Q: The target is a DUF177 domain-containing protein from Mycoplasmatota.

Target sequence: MKWSLQQLHKYLGRPFTFQTTFDFTKEIENIDDILAISLVKIDGVGQNLYADRFKFDLHIVAVLTVEDARTLDPIEYPMDIQVTEIFDVELYDDDTRVIEKNTIDLHDIVWEDLYLEKPLRIVKEEIPNNQQ

Starting minibinder sequence: MVTAKEVLEAIEKTPLGKLSEKARKELLEKLEKELKEAYKDLPNGEAVVFVKDDGKNYEVDVFFQDGEIYVTILEEDNGKLSLGVVTEEDKNQ

A: All structures and binding effects discussed here are computed predictions, not measurements.

Q: The first step is Y70D, in the binder's third strand. What happens?

A: The starting design has no reliable placement on the target, so the tyrosine's partners are unknown. The replacement is predicted to be tolerated, with little change. Placement stays uncertain, and the start remains the running best.

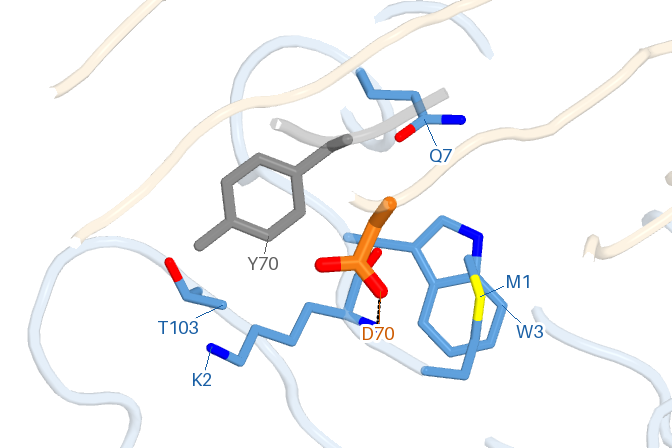
Y70D, with the old side chain gray, the new one orange, and target residues including W3, Q7 and T103 blue. The close-ups each come from a single predicted structure, whose polar contacts are dashed; some don't hold up in repeat predictions, and the text doesn't count them.

Q: And E46V, in the binder's first strand?

A: The glutamate's contacts are likewise unknown. Computed binding goes down, and with neither design reliably placed, no contact explains why.

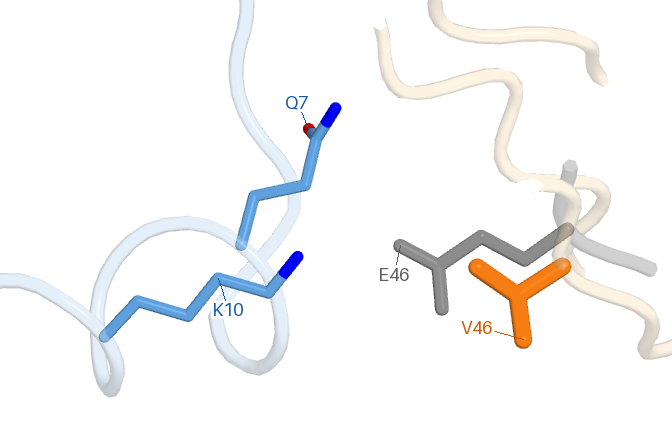
E46V beside target Q7 and K10.

Q: What about F63L, in the second strand?

A: The phenylalanine has no assignable partners. The modelled interface improves, and this becomes the running best. The binder now settles with L63 against Q6 and Q7 of a target helix, where a smaller side chain may fit more easily.

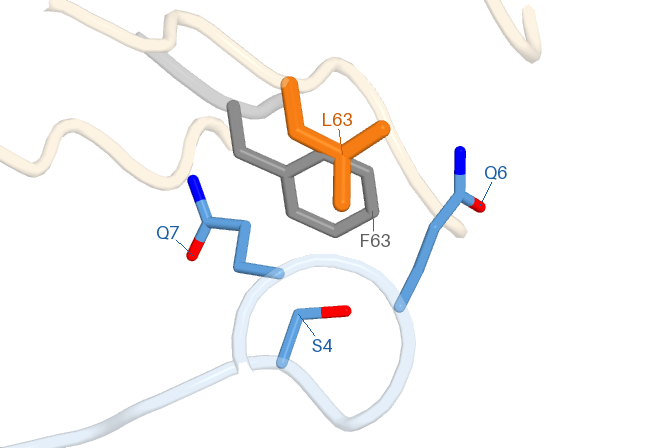
F63L with target S4, Q6 and Q7.

Q: How does D61Y fare, on the same strand?

A: Binder D61 touches target Q7 and forms a salt bridge with K10. Tyrosine is predicted to be damaging. The binder's placement becomes uncertain, plausibly because a bulky neutral ring cannot replace the charge pair.

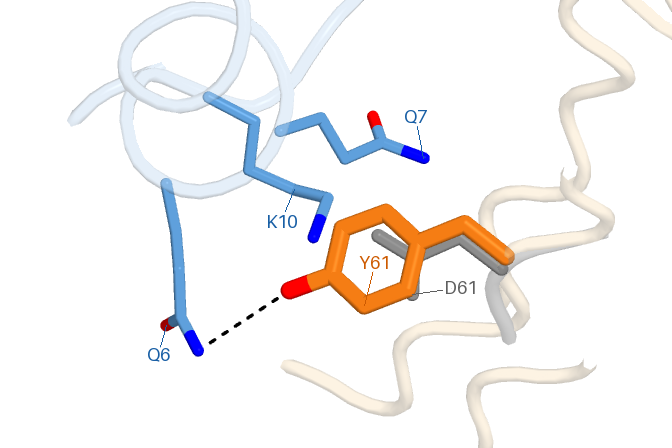
D61Y near target Q6, Q7 and K10.

Q: What does L81K do, in the fourth strand?

A: Binder L81 rests against target R14 and F16 and pairs backbones with T17. Computed binding goes down sharply. No dependable arrangement remains; a charged tip probably suits the surface around F16 poorly.

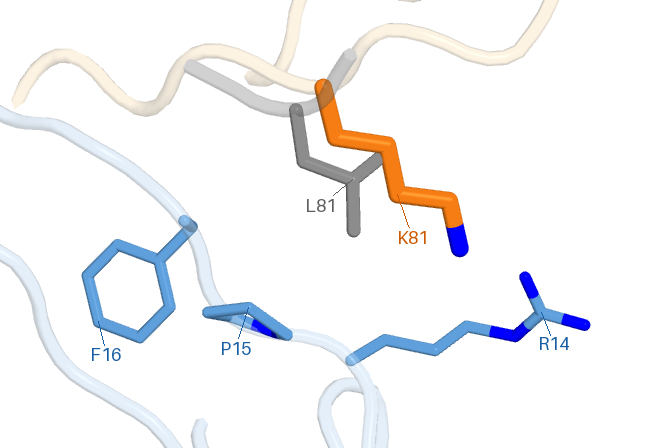
L81K with target R14, P15 and F16.

Q: And D61E?

A: The aspartate contacts target Q7 and pairs with K10. The modelled interface deteriorates greatly, leaving the binder without a clear position. Since the charge is unchanged, the extra length is the likely problem.

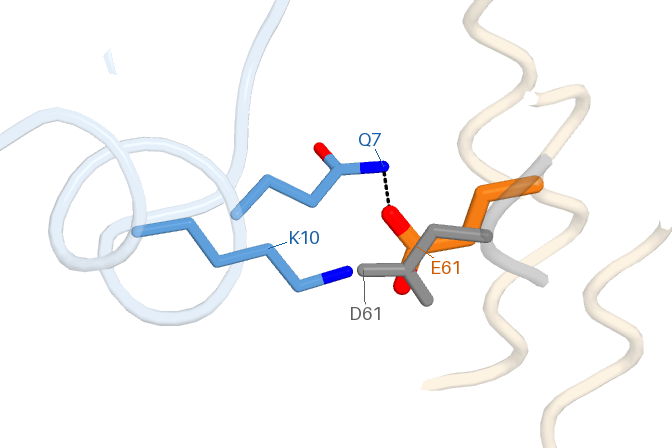
D61E beside target Q7 and K10.

Q: What comes of V85A, in the fourth strand?

A: Binder V85 lies against target M1 and W3. Alanine is predicted to be highly advantageous and joins the running best. It keeps only the W3 contact, but binder E68 gains a salt bridge with target K2, while binder Y70 and T72 reach target T103 and Q7, respectively. Trimming the branched side chain may let the sheet sit closer.

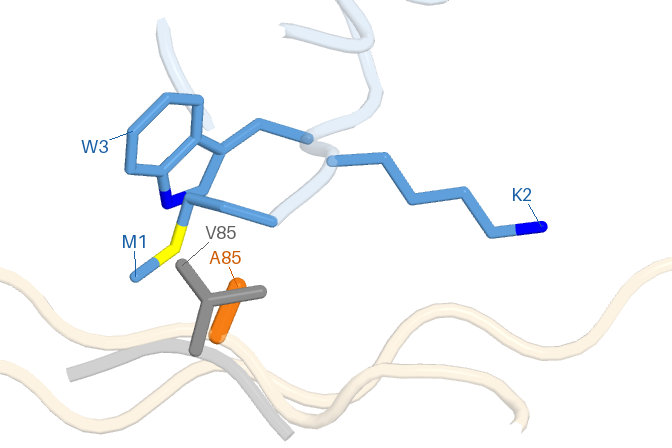
V85A with target M1, K2 and W3.

Q: How about V71T, in the third strand?

A: Binder V71 only grazes target Q7. Computed binding goes down steeply, and the placement becomes unreliable. So slight a contact does not explain this; the added hydroxyl might disturb the binder's own packing.

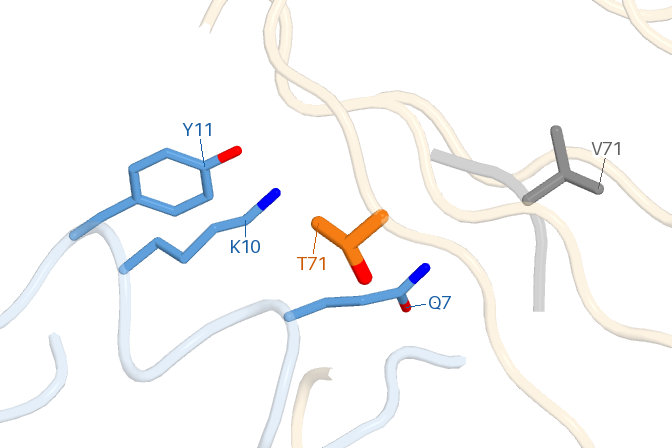
V71T laid onto the earlier design's pose, near target Q7, K10 and Y11.

Q: What happens with D61V+T72S, on the second and third strands?

A: Binder D61 pairs with target K10 and meets Q7, including through a backbone hydrogen bond. Binder T72 touches target W3 and Q7. Together the replacements are predicted to be severely damaging.

V61 merely rests against target K10, and S72 hydrogen-bonds to Q7 but leaves W3. Binder E46 trades its bond to target Q6 for a salt bridge with K10, while binder E59 loses K10 and binder Q65 loses target S4. Reduced charge pairing and packing could both matter, but this step cannot separate the replacements.

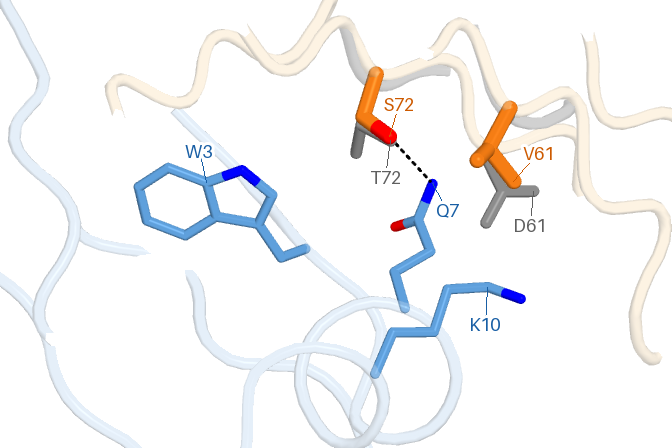
D61V+T72S with target W3, Q7 and K10.

Q: And Q65K, in the second strand?

A: Binder Q65 hydrogen-bonds to target S4. The modelled interface deteriorates. Lysine only brushes target Q6 and N102, and binder E88 loses its salt bridge with target K2. Those lost polar links are a plausible cause.

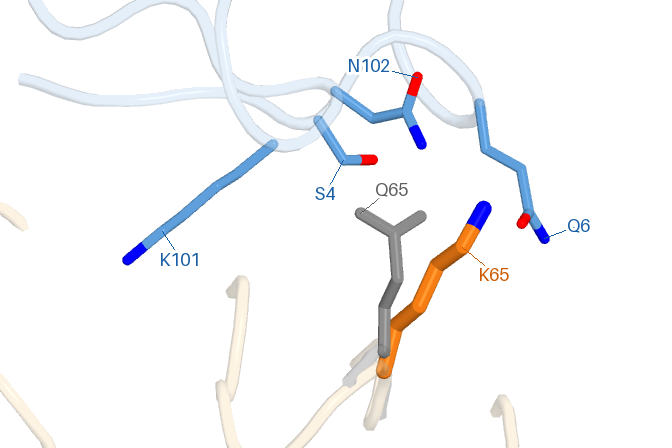
Q65K among target S4, Q6, K101 and N102.

Q: What does L81M do?

A: Binder L81 now nestles against target Y11, R14 and F16, with its backbone bonded to T17. Computed binding goes down a long way. Methionine keeps all those partners, although binder T72 loses target Q7. The contacts hardly account for so large a drop; leucine's less flexible, branched shape may fit better.

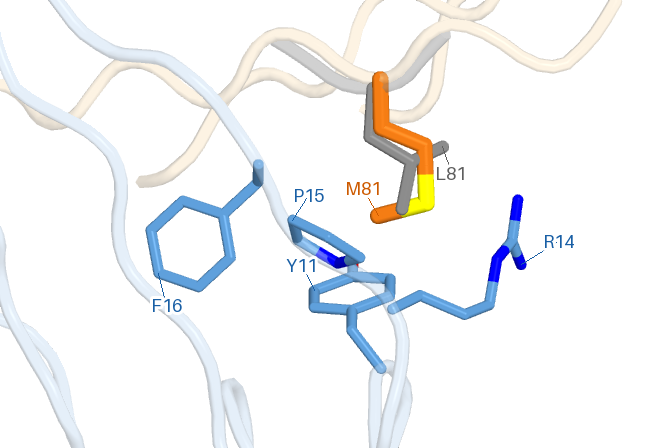
L81M with target Y11, R14, P15 and F16.

Q: How does Y70L fare?

A: Binder Y70 lies across target K2, W3, S4 and T103, hydrogen-bonds to T103, and makes a backbone hydrogen bond to Q7. Leucine is predicted to be advantageous and is carried forward. It retains K2, S4 and the Q7 bond while giving up W3 and T103. A compact nonpolar side chain may sit more comfortably against this target strand.

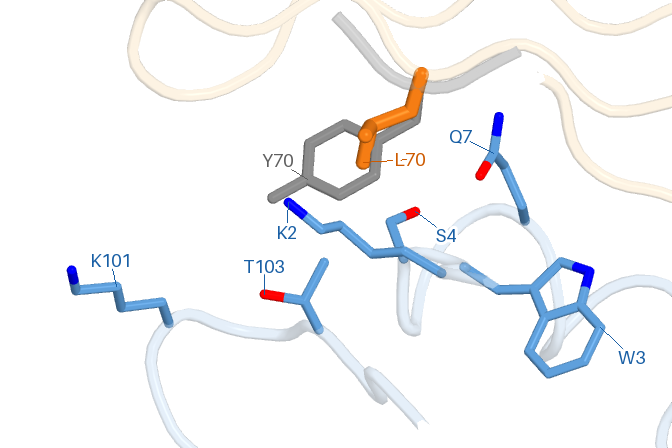
Y70L with target residues including K2, W3, S4 and T103.

Q: What about L63H+S82K, on the second and fourth strands?

A: Binder L63 touches target Q6 and Q7, and binder S82 hydrogen-bonds to target T17. Computed binding goes up, so both replacements enter the running best.

H63 keeps leucine's partners and adds packing and a hydrogen bond with target S4, whereas K82 only skims T17. Binder E46 and E59 gain packing with target Q6 and Y11, respectively, and binder D61 gains a hydrogen bond to Q7. Histidine's polar ring seems suited to this polar patch, but neither replacement can be credited alone.

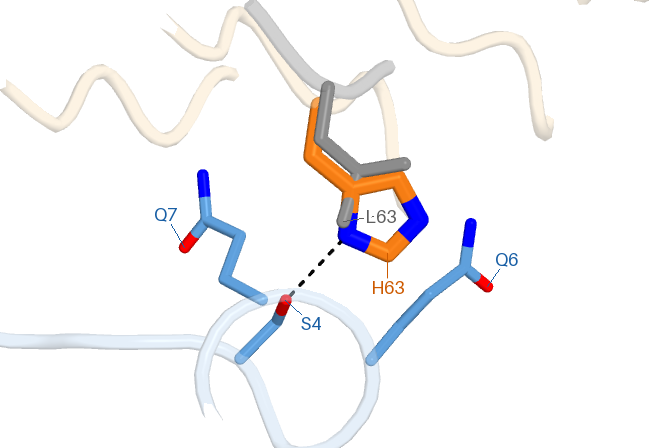
L63H beside target S4, Q6 and Q7.

Q: What does D61E do in this background?

A: Binder D61 lies against target Q7, hydrogen-bonds to it and pairs with K10. Glutamate is again predicted to be very damaging. The binder has no trustworthy placement, which supports the inference that this position needs a short acid.

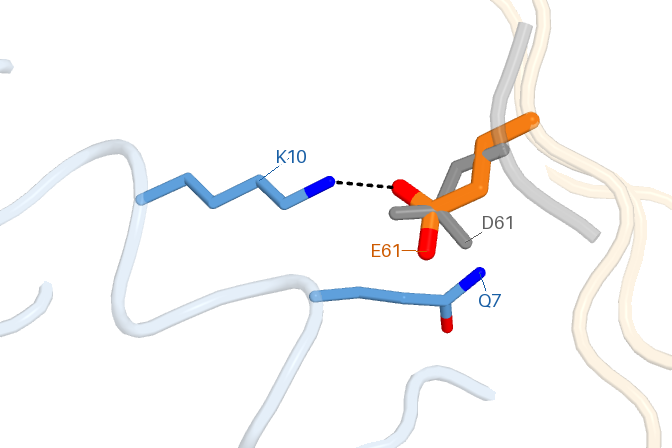
D61E with target Q7 and K10.

Q: And L74F, in the third strand?

A: Binder L74 leans on target Y11. The modelled interface deteriorates. Phenylalanine reaches both Y11 and F16, binder E46 pairs with target K10, and binder E76 and G79 bond to target R14. However, binder L83 loses Y11, suggesting that the ring displaces useful neighboring packing.

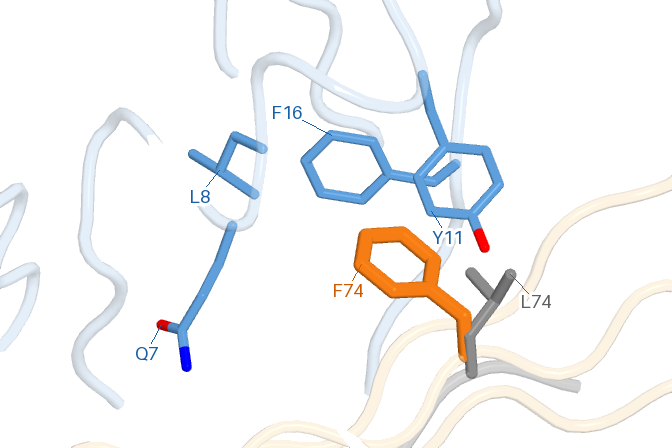
L74F among target Q7, L8, Y11 and F16.

Q: How about L74T?

A: Again the leucine's partner is target Y11. Computed binding goes down. Threonine touches and hydrogen-bonds to Y11, and binder E76 pairs with target R14, but binder E59 loses its packing with Y11. With both a larger and a smaller residue faring worse, leucine's size and nonpolar shape appear the better match.

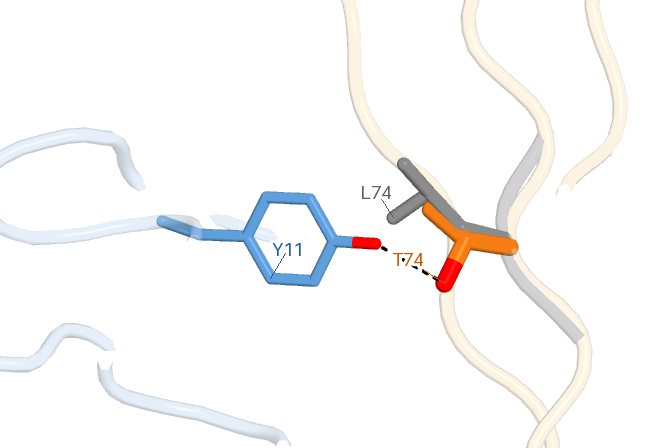
L74T beside target Y11.

Q: What happens with L70T?

A: Binder L70 contacts target K2 and S4, with a backbone hydrogen bond to Q7. The modelled interface deteriorates markedly. Threonine keeps that bond but sits against W3 and Q7 instead. Binder Q65 switches its hydrogen bond from target T103 to N102, and binder E46 and E59 lose packing with target Q6 and Y11. A short polar residue probably cannot cover the surface that leucine does.

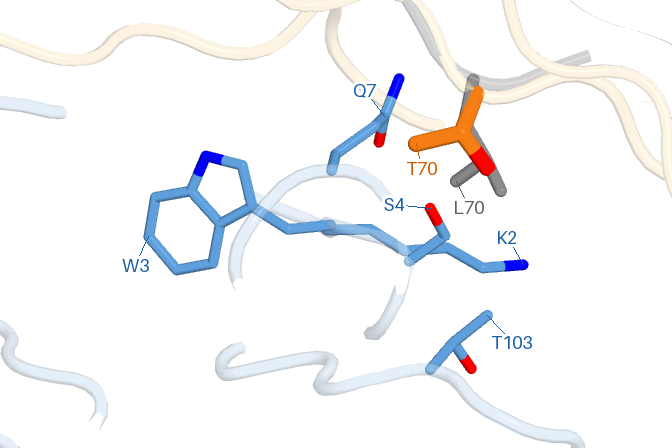
L70T with target K2, W3, S4, Q7 and T103.

Q: Which design is best overall?

A: The one carrying F63H+Y70L+S82K+V85A relative to the start. Its computed binding is far better, and its interface is confidently predicted.

Its sequence: MVTAKEVLEAIEKTPLGKLSEKARKELLEKLEKELKEAYKDLPNGEAVVFVKDDGKNYEVDVHFQDGEILVTILEEDNGKLKLGAVTEEDKNQ

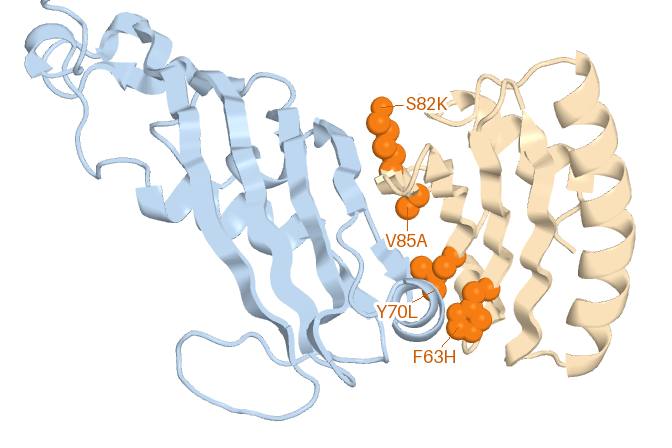
The whole final complex, with the target pale blue, the binder pale orange, and side chains that differ from the start as orange spheres.

Q: What does this target want from a binder?

A: The predictions favor a sheet with closely fitted nonpolar side chains. Binder L74, L81 and L83 cover the target's Y11 and F16 patch, with the backbones of L81 and L83 pairing to target T17. Target W3 lies against binder T72, L83 and a small A85, while binder L70 covers target K2 and S4.

On the polar side, they favor a short acid at binder position 61, which joins binder E59 in pairing with target K10. Binder H63, adopted together with K82, bonds to target S4. Binder E46, Q65 and E68 engage target Q6, the K101 backbone and T103, and K2, respectively.

They disfavor lengthening or neutralizing binder D61, lysine at 65, threonine at 70, 71 or 74, phenylalanine at 74, and lysine or methionine at 81. In these models, side-chain fit appears to matter more than added contacts.